# Antibody Fv mutations against a putative Se/S carrier protein-like domain

The target is the putative Se/S carrier protein-like domain-containing protein from Gammaproteobacteria.

Target sequence: MEEFLFLFHSTVGVVQTRKLLQASGVSFRVADIPRTLRGGCGLCIRLQCPPGTEQQWVLPGATQAIYRCEGEAFEQVAVYASSPG

Starting Fv, numbered sequentially along each chain: VH: EVQLLESGGGLVQPGGSLRLSCAASGFISSIDIMSWVRQAPGKGLEWVSSIRPIGGIIYYADSVKGRFTISRDNSKNTLYLQMNSLRAEDTAVYYCARHEVILSDGSYDFDVWGQGTTVTVSS VL: QAVLTQPASLSASPGASASLTCTLRSGIRVRYYLIYWYQQKPGSPPQYLLRYYSDSNKQQGSGVPSRFSGSKDASANAGILLISGLQSEDEADYYCMIANAIMEVFGGGTKLTVL

Predicted starting complex, target first:
């Protein structure tokens, strides 16, 4: 289990992803974006899952990026365009 | 254990419509993913559409977007694919599949596939 | 450029090993993906074989023999399906797949012939 940070293009993505994570029983929290990162809205989701399984929670068009959390440092795992296709 | 059975395939003219059904026996969680995957004669597997019942999360392959509609009837435990404006290139065996969500390092991922139903679009 | 590339065919002798590759296009890295593998015999639906992320995060399909295994080659940006101790019944089409959220991306498939 490792911690991942999700950025979103808008708060709609935060709401949608939170509902999905709540129903799945994944350990997560909604938080302000760390100062060292930039996103499309001011909120992020931090969640715990096995490495590689974080892709399961991506919503195409809504998820902006995924970072692996290592203490106060963030390793970029993925970046997504605001519009699929 | 979950079993899937597709139906509704057949012969149809270009521009026509068909509705495919995928009846499930057994429990399918609202967070799991249900998919339609097709295979043209002599060709490989092509993802068509997926739905995750919770949140109404639905996606389509570009090749079918605007023509096909995926839906689910929870009361009948059945997945549907409404196919409109059919083209010759839509000719394929259509499979229904269920993918469980992976929640832990030791989780099993039990993919379940149906036997497929054949759609032929020909004039 | 296709997202996942598999060789169209591969031949190997009974008792030997076959290494089937699934190469990701440039711009995406195999390190970050679960690689799913499926076997399909003529006239049958695909059957799940296994998934592989790392040696500590992998899963064998129910009833799938241990001679089937997954790995990754980071330098080639590829997932690998290894079949050791090849048997005639291993002759089939093999597909790799990655999921991007709920969107599934399949490779073109490899036809394995056991001579």

All structures and binding effects here are computed predictions, not measurements.

## Heavy-chain I31L+Y59L+I102L

In the starting baseline, heavy-chain Ile31 touches target Ala23 and Ser24, and heavy-chain Tyr59 touches target Pro60. Heavy-chain Ile102 rests against target Thr53, its backbone hydrogen-bonded to target Gln56. As long as these mutations are included, the binder is predicted to underperform the baseline.

The contacts with target Ala23 and Pro60 from these positions disappear, as does the hydrogen bond. Leucine may fit these sites poorly, but no single mutation can be blamed.

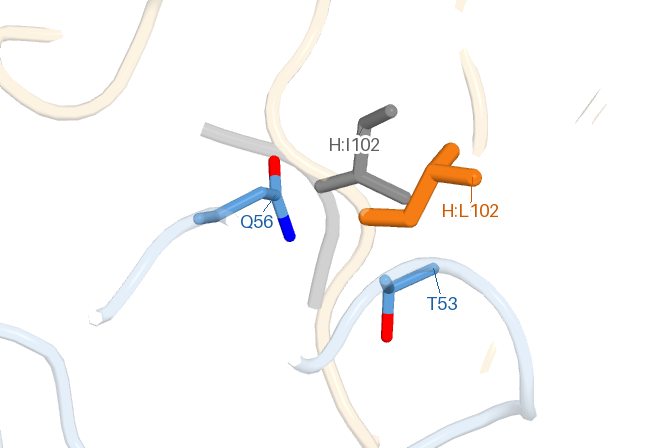
Heavy-chain I102L (old side chain gray, new orange) beside target Thr53 and Gln56 (blue). Throughout, dashed lines are the polar contacts of just the one model drawn; a bond that most other predictions lack is treated as absent in the text.

## Heavy-chain R52I

Heavy-chain Arg52 lies against target Leu20 and hydrogen-bonds to the target Gln56 backbone. Predicted affinity following R52I turns out far lower.

No reliable binding pose emerges. Isoleucine probably falls short because it lacks arginine's reach and hydrogen-bond donors.

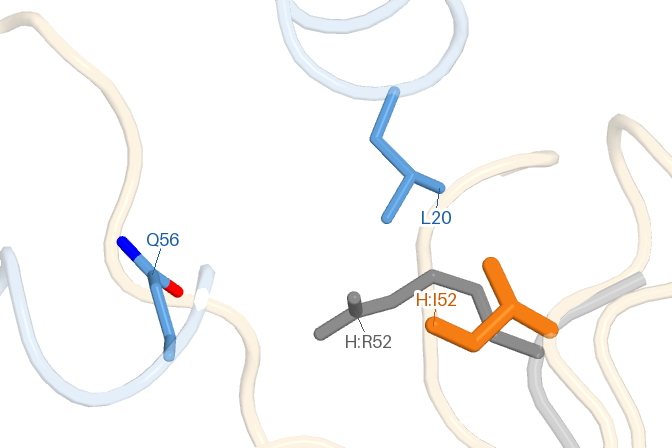
Heavy-chain R52I with target Leu20 and Gln56.

## Heavy-chain V101F

Heavy-chain Val101 contacts target Trp57. Seemingly, the V101F variant's modelled affinity is lower than the baseline's.

Phenylalanine keeps that contact and the light chain gains contacts with target Gln55, but heavy-chain Asp105 leaves target Pro50. The rigid ring may displace the loop.

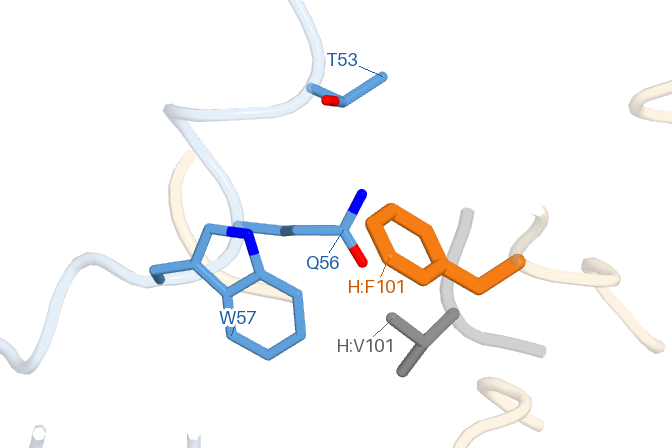
Heavy-chain V101F with target Thr53, Gln56 and Trp57.

## Heavy-chain R52L+V101I+D105S

Heavy-chain Arg52 engages target Leu20 and Gln56, while heavy-chain Val101 and Asp105 touch target Trp57 and Pro50, respectively. Incorporating these mutations is expected to reduce affinity.

The pose shifts, only the isoleucine among the new residues stays in contact, and heavy-chain Leu103 loses target Trp57. Removing the arginine plausibly contributes.

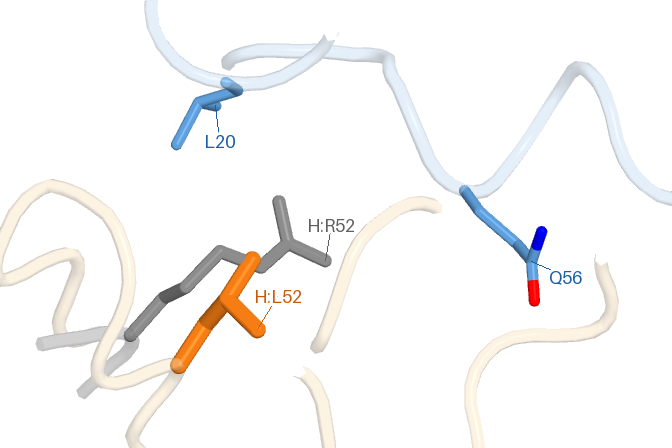
Heavy-chain R52L with target Leu20 and Gln56.

## Heavy-chain I102P

Heavy-chain Ile102 touches target Thr53 and bonds through its backbone to target Gln56. The computed verdict on I102P is greatly reduced binding.

The complex cannot be modelled with confidence. Proline has no amide hydrogen and restricts the backbone, which could disrupt that bond.

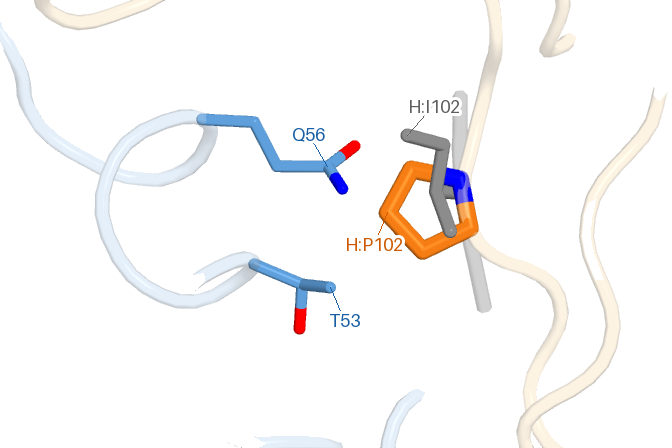
Heavy-chain I102P with target Thr53 and Gln56.

## Heavy-chain D105E + light-chain Y33R+M103I

Heavy-chain Asp105 touches target Pro50, light-chain Tyr33 grazes target Gln55, and light-chain Met103 makes no lasting contact. With these mutations included, the binder is predicted to outbind the baseline, and replaces it.

Glutamate keeps target Pro50, arginine settles against target Gln55, and isoleucine brushes target Pro60. Arginine's long, polar side chain may suit the glutamine, though its contribution is not isolated.

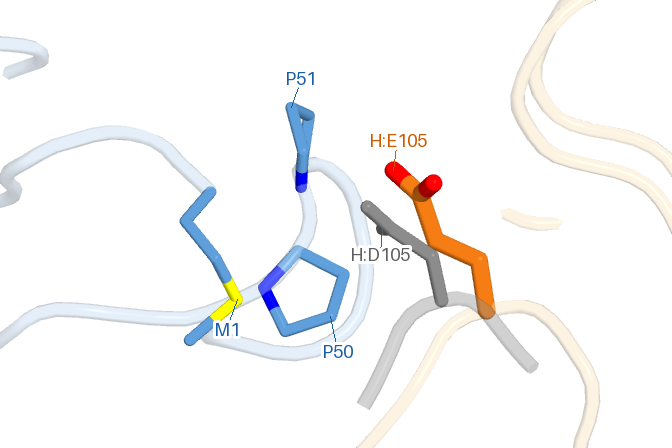
Heavy-chain D105E with target Met1, Pro50 and Pro51.

## Heavy-chain Y59F

In this baseline, heavy-chain Tyr59 lies against target Pro60 and hydrogen-bonds to its backbone. Predicted affinity following Y59F turns out essentially unchanged, and tyrosine stays.

Phenylalanine keeps the ring contact without the bond, suggesting that the hydroxyl adds little.

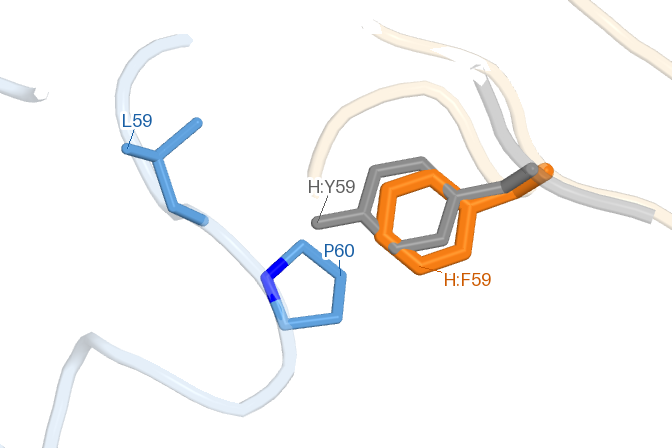
Heavy-chain Y59F with target Leu59 and Pro60.

## Light-chain A101G

Light-chain Ala101 touches target Val58 and Pro60 and shares a backbone-to-backbone hydrogen bond with target Gln55. The A101G variant's modelled affinity appears higher, making it the new baseline.

Glycine keeps the bond and gives up the other contacts, while heavy-chain Ile102 nestles against target Gln56 and light-chain Ile103 against target Pro60. Removing the methyl group probably lets the surfaces fit more closely.

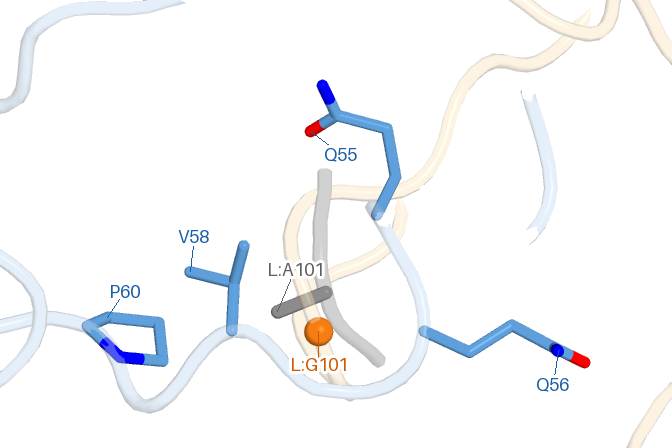
Light-chain A101G with target Gln55, Gln56, Val58 and Pro60.

## Heavy-chain I31S + light-chain N100V+G101Q

Heavy-chain Ile31 touches target Ser24, light-chain Asn100 skims target Gln55, Val58, Pro60 and Tyr80, and light-chain Gly101 bonds to target Gln55. Incorporating these mutations is predicted to reduce affinity sharply.

Serine and valine make no stable contact. Glutamine keeps the backbone bond and reaches target Val58 and Pro60, but heavy-chain Ile102 loses its packing against target Gln56. Renewed crowding may be partly responsible.

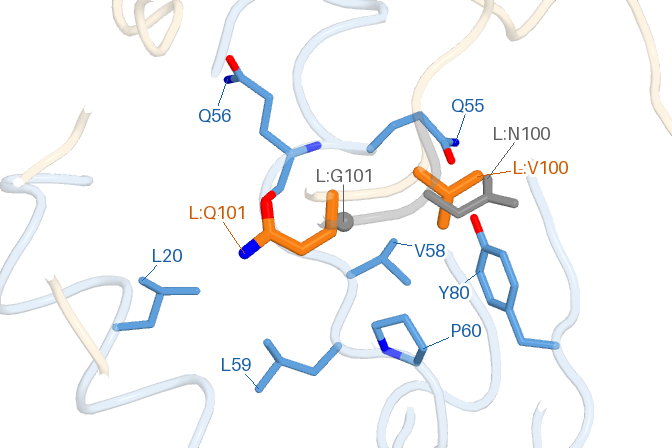
Light-chain N100V+G101Q with target residues including Gln55, Val58, Pro60 and Tyr80.

## Heavy-chain H99F+D109G+F110E

Heavy-chain His99, Asp109 and Phe110 sit in CDR-H3 without consistently touching the target. The computed verdict on these mutations is improved binding, and this design becomes the baseline.

The new residues also stay off the target, and heavy-chain Ile102 loses its packing against target Gln56 while keeping the hydrogen bond. Contacts do not explain the gain; altered loop shape is one possibility.

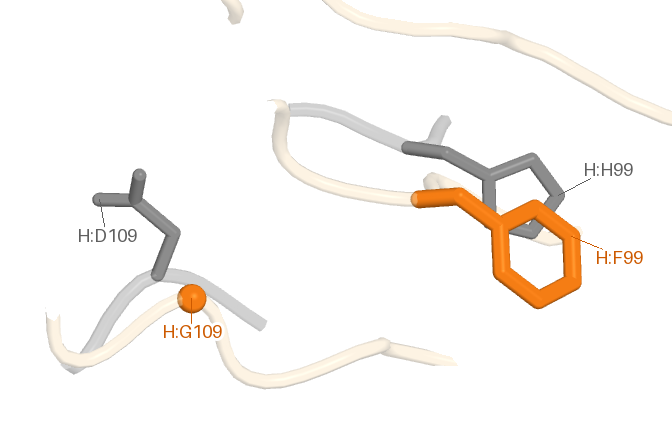
Heavy-chain H99F+D109G, with no target residue near enough to draw.

## Heavy-chain Y59A+V101M + light-chain Y32N

Heavy-chain Tyr59 engages target Pro60 and Pro84, and heavy-chain Val101 touches target Trp57. Light-chain Tyr32 hydrogen-bonds to target Glu75 and touches target Val77. With these mutations included, the binder is expected to track the baseline closely, and they are not kept.

Alanine loses contact, but methionine spans target Gln56 and Trp57, and asparagine bonds to target Arg68 while retaining target Val77. Gains and losses may cancel.

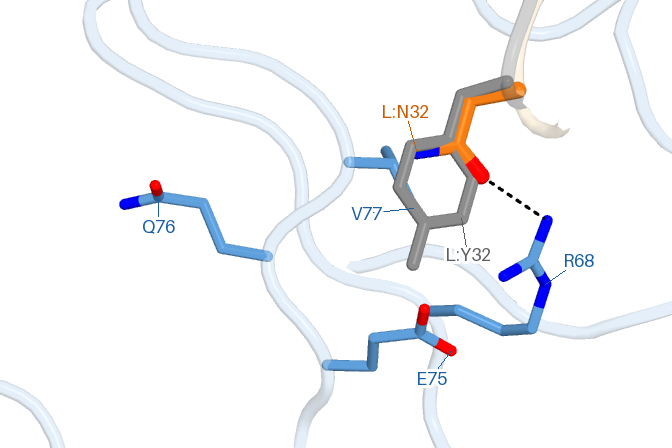
Light-chain Y32N with target Arg68, Glu75, Gln76 and Val77.

## Heavy-chain S104F

Heavy-chain Ser104 only grazes target Pro50. Predicted affinity following S104F turns out about the same, and serine stays.

Phenylalanine makes equally faint contact, so the ring probably adds little buried surface.

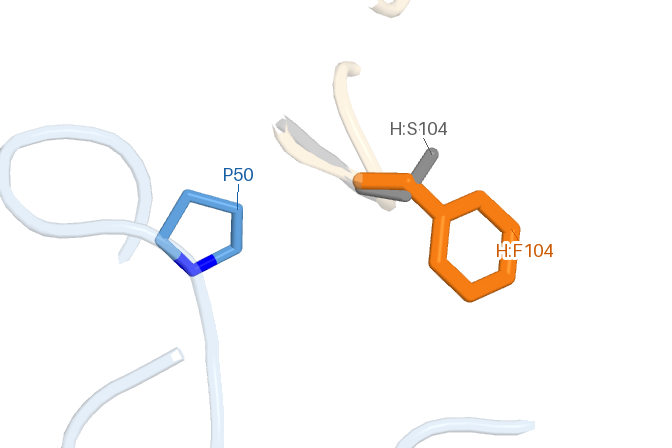
Heavy-chain S104F with target Pro50.

## Heavy-chain I31T+R52E+I54L

Heavy-chain Ile31, Arg52 and Ile54 meet a target helix at Ser24, Leu20 and Ala23, respectively, and the arginine also bonds to target Gln56. Seemingly, this variant's modelled affinity is far below the baseline's.

The new residues merely skim the helix, and the bond is gone. Glutamate cannot donate a hydrogen bond to a backbone carbonyl, which likely accounts for part of the loss.

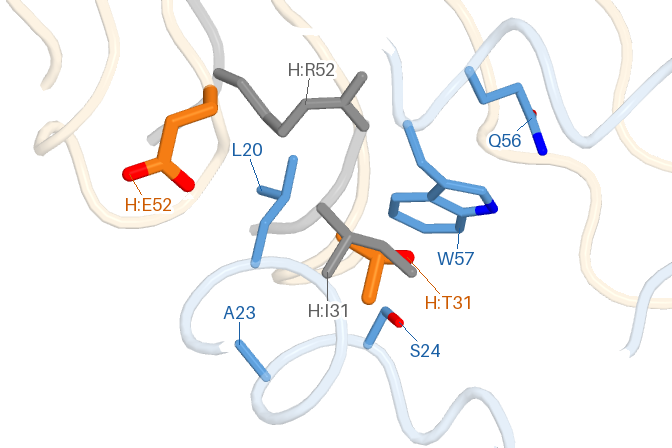
Heavy-chain I31T+R52E with target Leu20, Ala23, Ser24, Gln56 and Trp57.

## Heavy-chain V101A+L103D + light-chain G101P

Heavy-chain Val101 and Leu103 lie against target Trp57, and light-chain Gly101 bonds to target Gln55. Incorporating these mutations is predicted to reduce affinity greatly.

Packing around the tryptophan largely disappears, along with the backbone bond. Small alanine and charged aspartate are probably poor partners for an aromatic ring, and proline may distort the light-chain loop.

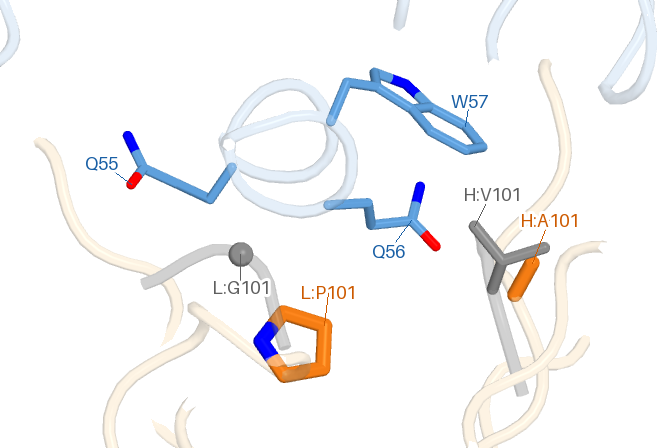
Light-chain G101P and heavy-chain V101A with target Gln55, Gln56 and Trp57, the old binder overlaid on the new pose.

## Light-chain R31Q+N57D+G101V

Light-chain Arg31 forms a salt bridge with target Glu75, close to the like-charged target Arg68. Light-chain Asn57 and Gly101 bond to the backbones of target Pro51 and Gln55, respectively. The computed verdict on these mutations is much weaker binding.

No dependable pose is found. Losing the salt bridge, losing asparagine's hydrogen-bond donor and crowding the glycine site could each contribute.

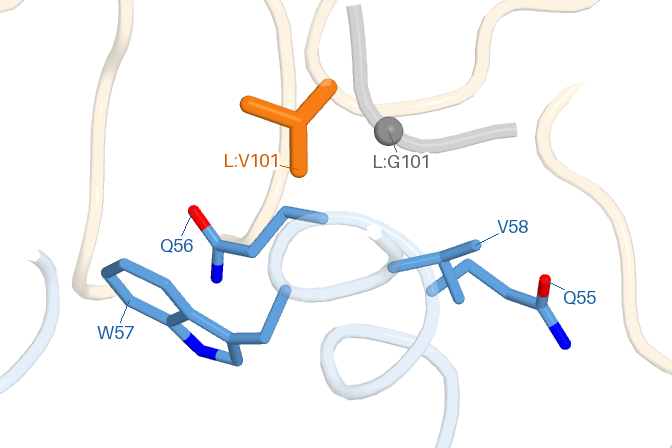
Light-chain G101V with target Gln55, Gln56, Trp57 and Val58.

## Light-chain G101A

Light-chain Gly101 pairs with the backbone of target Gln55. As long as G101A is included, the binder is predicted to underperform the baseline.

Alanine keeps the bond and regains target Val58 and Pro60, but light-chain Ile103 loses target Pro60. This mirrors A101G and suggests that even a methyl group obstructs the fit.

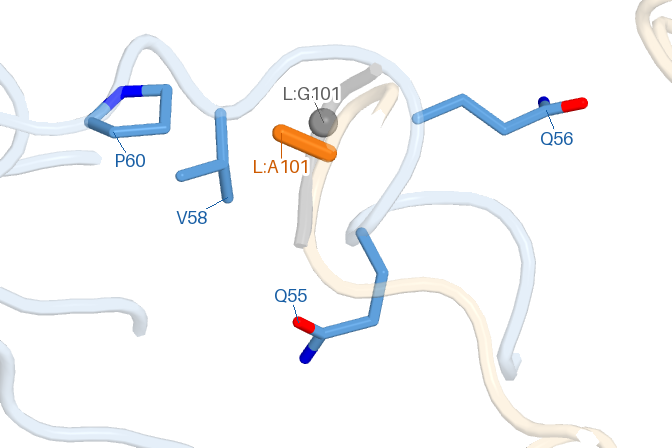
Light-chain G101A with target Gln55, Gln56, Val58 and Pro60.

## Light-chain G101L

Leucine replaces the same CDR-L3 glycine, the backbone partner of target Gln55. Predicted affinity following G101L turns out far lower.

Leucine touches target Gln56, but the hydrogen bond is lost. Its bulk likely forces the backbones apart.

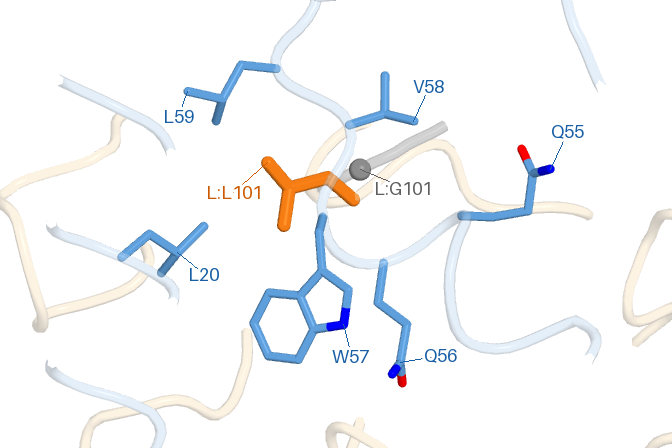
Light-chain G101L with target residues including Gln55, Gln56 and Val58.

## Heavy-chain I54V+Y108T + light-chain N100Q

Heavy-chain Ile54 touches target Ala23, heavy-chain Tyr108 has no lasting contact, and light-chain Asn100 brushes target Gln55, Val58, Pro60 and Tyr80. This variant's modelled affinity seems about the same as the baseline's, and it is not adopted.

Valine keeps target Ala23, threonine stays clear, and glutamine rests against target Tyr80. These positions apparently tolerate such changes.

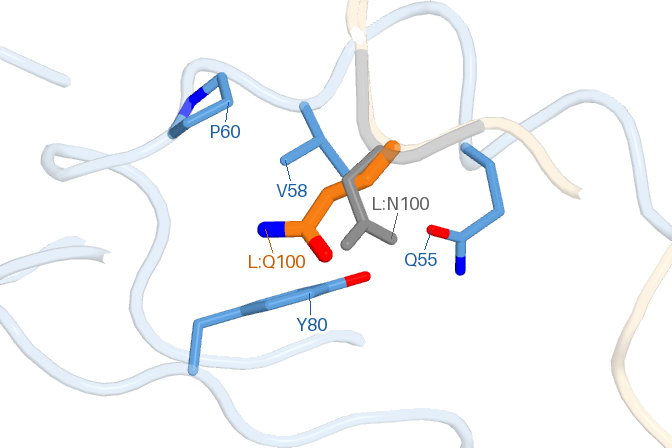
Light-chain N100Q with target Gln55, Val58, Pro60 and Tyr80.

## Final design

The best design carries heavy-chain H99F+D105E+D109G+F110E and light-chain Y33R+A101G+M103I. It has a confidently modelled interface and is predicted to bind far better than the starting Fv.

Final sequence: VH: EVQLLESGGGLVQPGGSLRLSCAASGFISSIDIMSWVRQAPGKGLEWVSSIRPIGGIIYYADSVKGRFTISRDNSKNTLYLQMNSLRAEDTAVYYCARFEVILSEGSYGEDVWGQGTTVTVSS VL: QAVLTQPASLSASPGASASLTCTLRSGIRVRYRLIYWYQQKPGSPPQYLLRYYSDSNKQQGSGVPSRFSGSKDASANAGILLISGLQSEDEADYYCMIANGIIEVFGGGTKLTVL

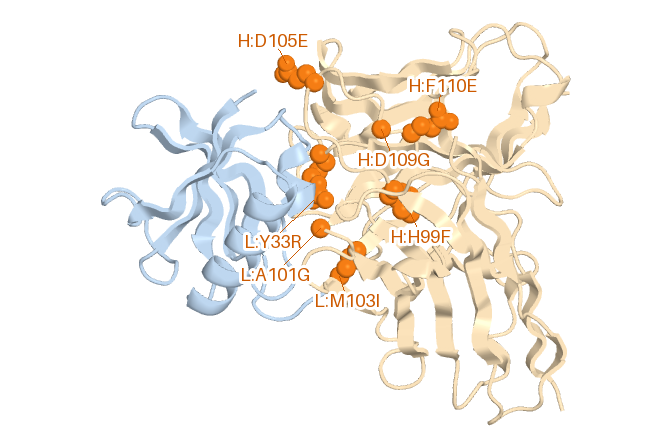
The final complex, with the target pale blue, the binder pale orange and the mutated side chains as orange spheres.

## What the target wants from a binder

The predictions favor a close, hydrogen-bonded fit around target Gln55 and Gln56. That means glycine at light-chain 101, arginine at heavy-chain 52, and isoleucine with its backbone bond intact at heavy-chain 102. Target Trp57 appears best served by aliphatic side chains at heavy-chain 101 and 103.

Around this core, the favored design places hydrophobic heavy-chain residues 31, 54 and 57 along the target helix from Leu20 to Ser24. Light-chain Arg31 and Asn57 supply polar partners for target Glu75 and the target Pro51 backbone. Heavy-chain H99F+D109G+F110E is supported only as a set, as is heavy-chain D105E with light-chain Y33R+M103I. Heavy-chain 59 and 104 both tolerate phenylalanine.

The predictions argue against replacing heavy-chain Arg52, placing phenylalanine at heavy-chain 101 or proline at heavy-chain 102, and adding a side chain at light-chain 101, even one that makes new contacts.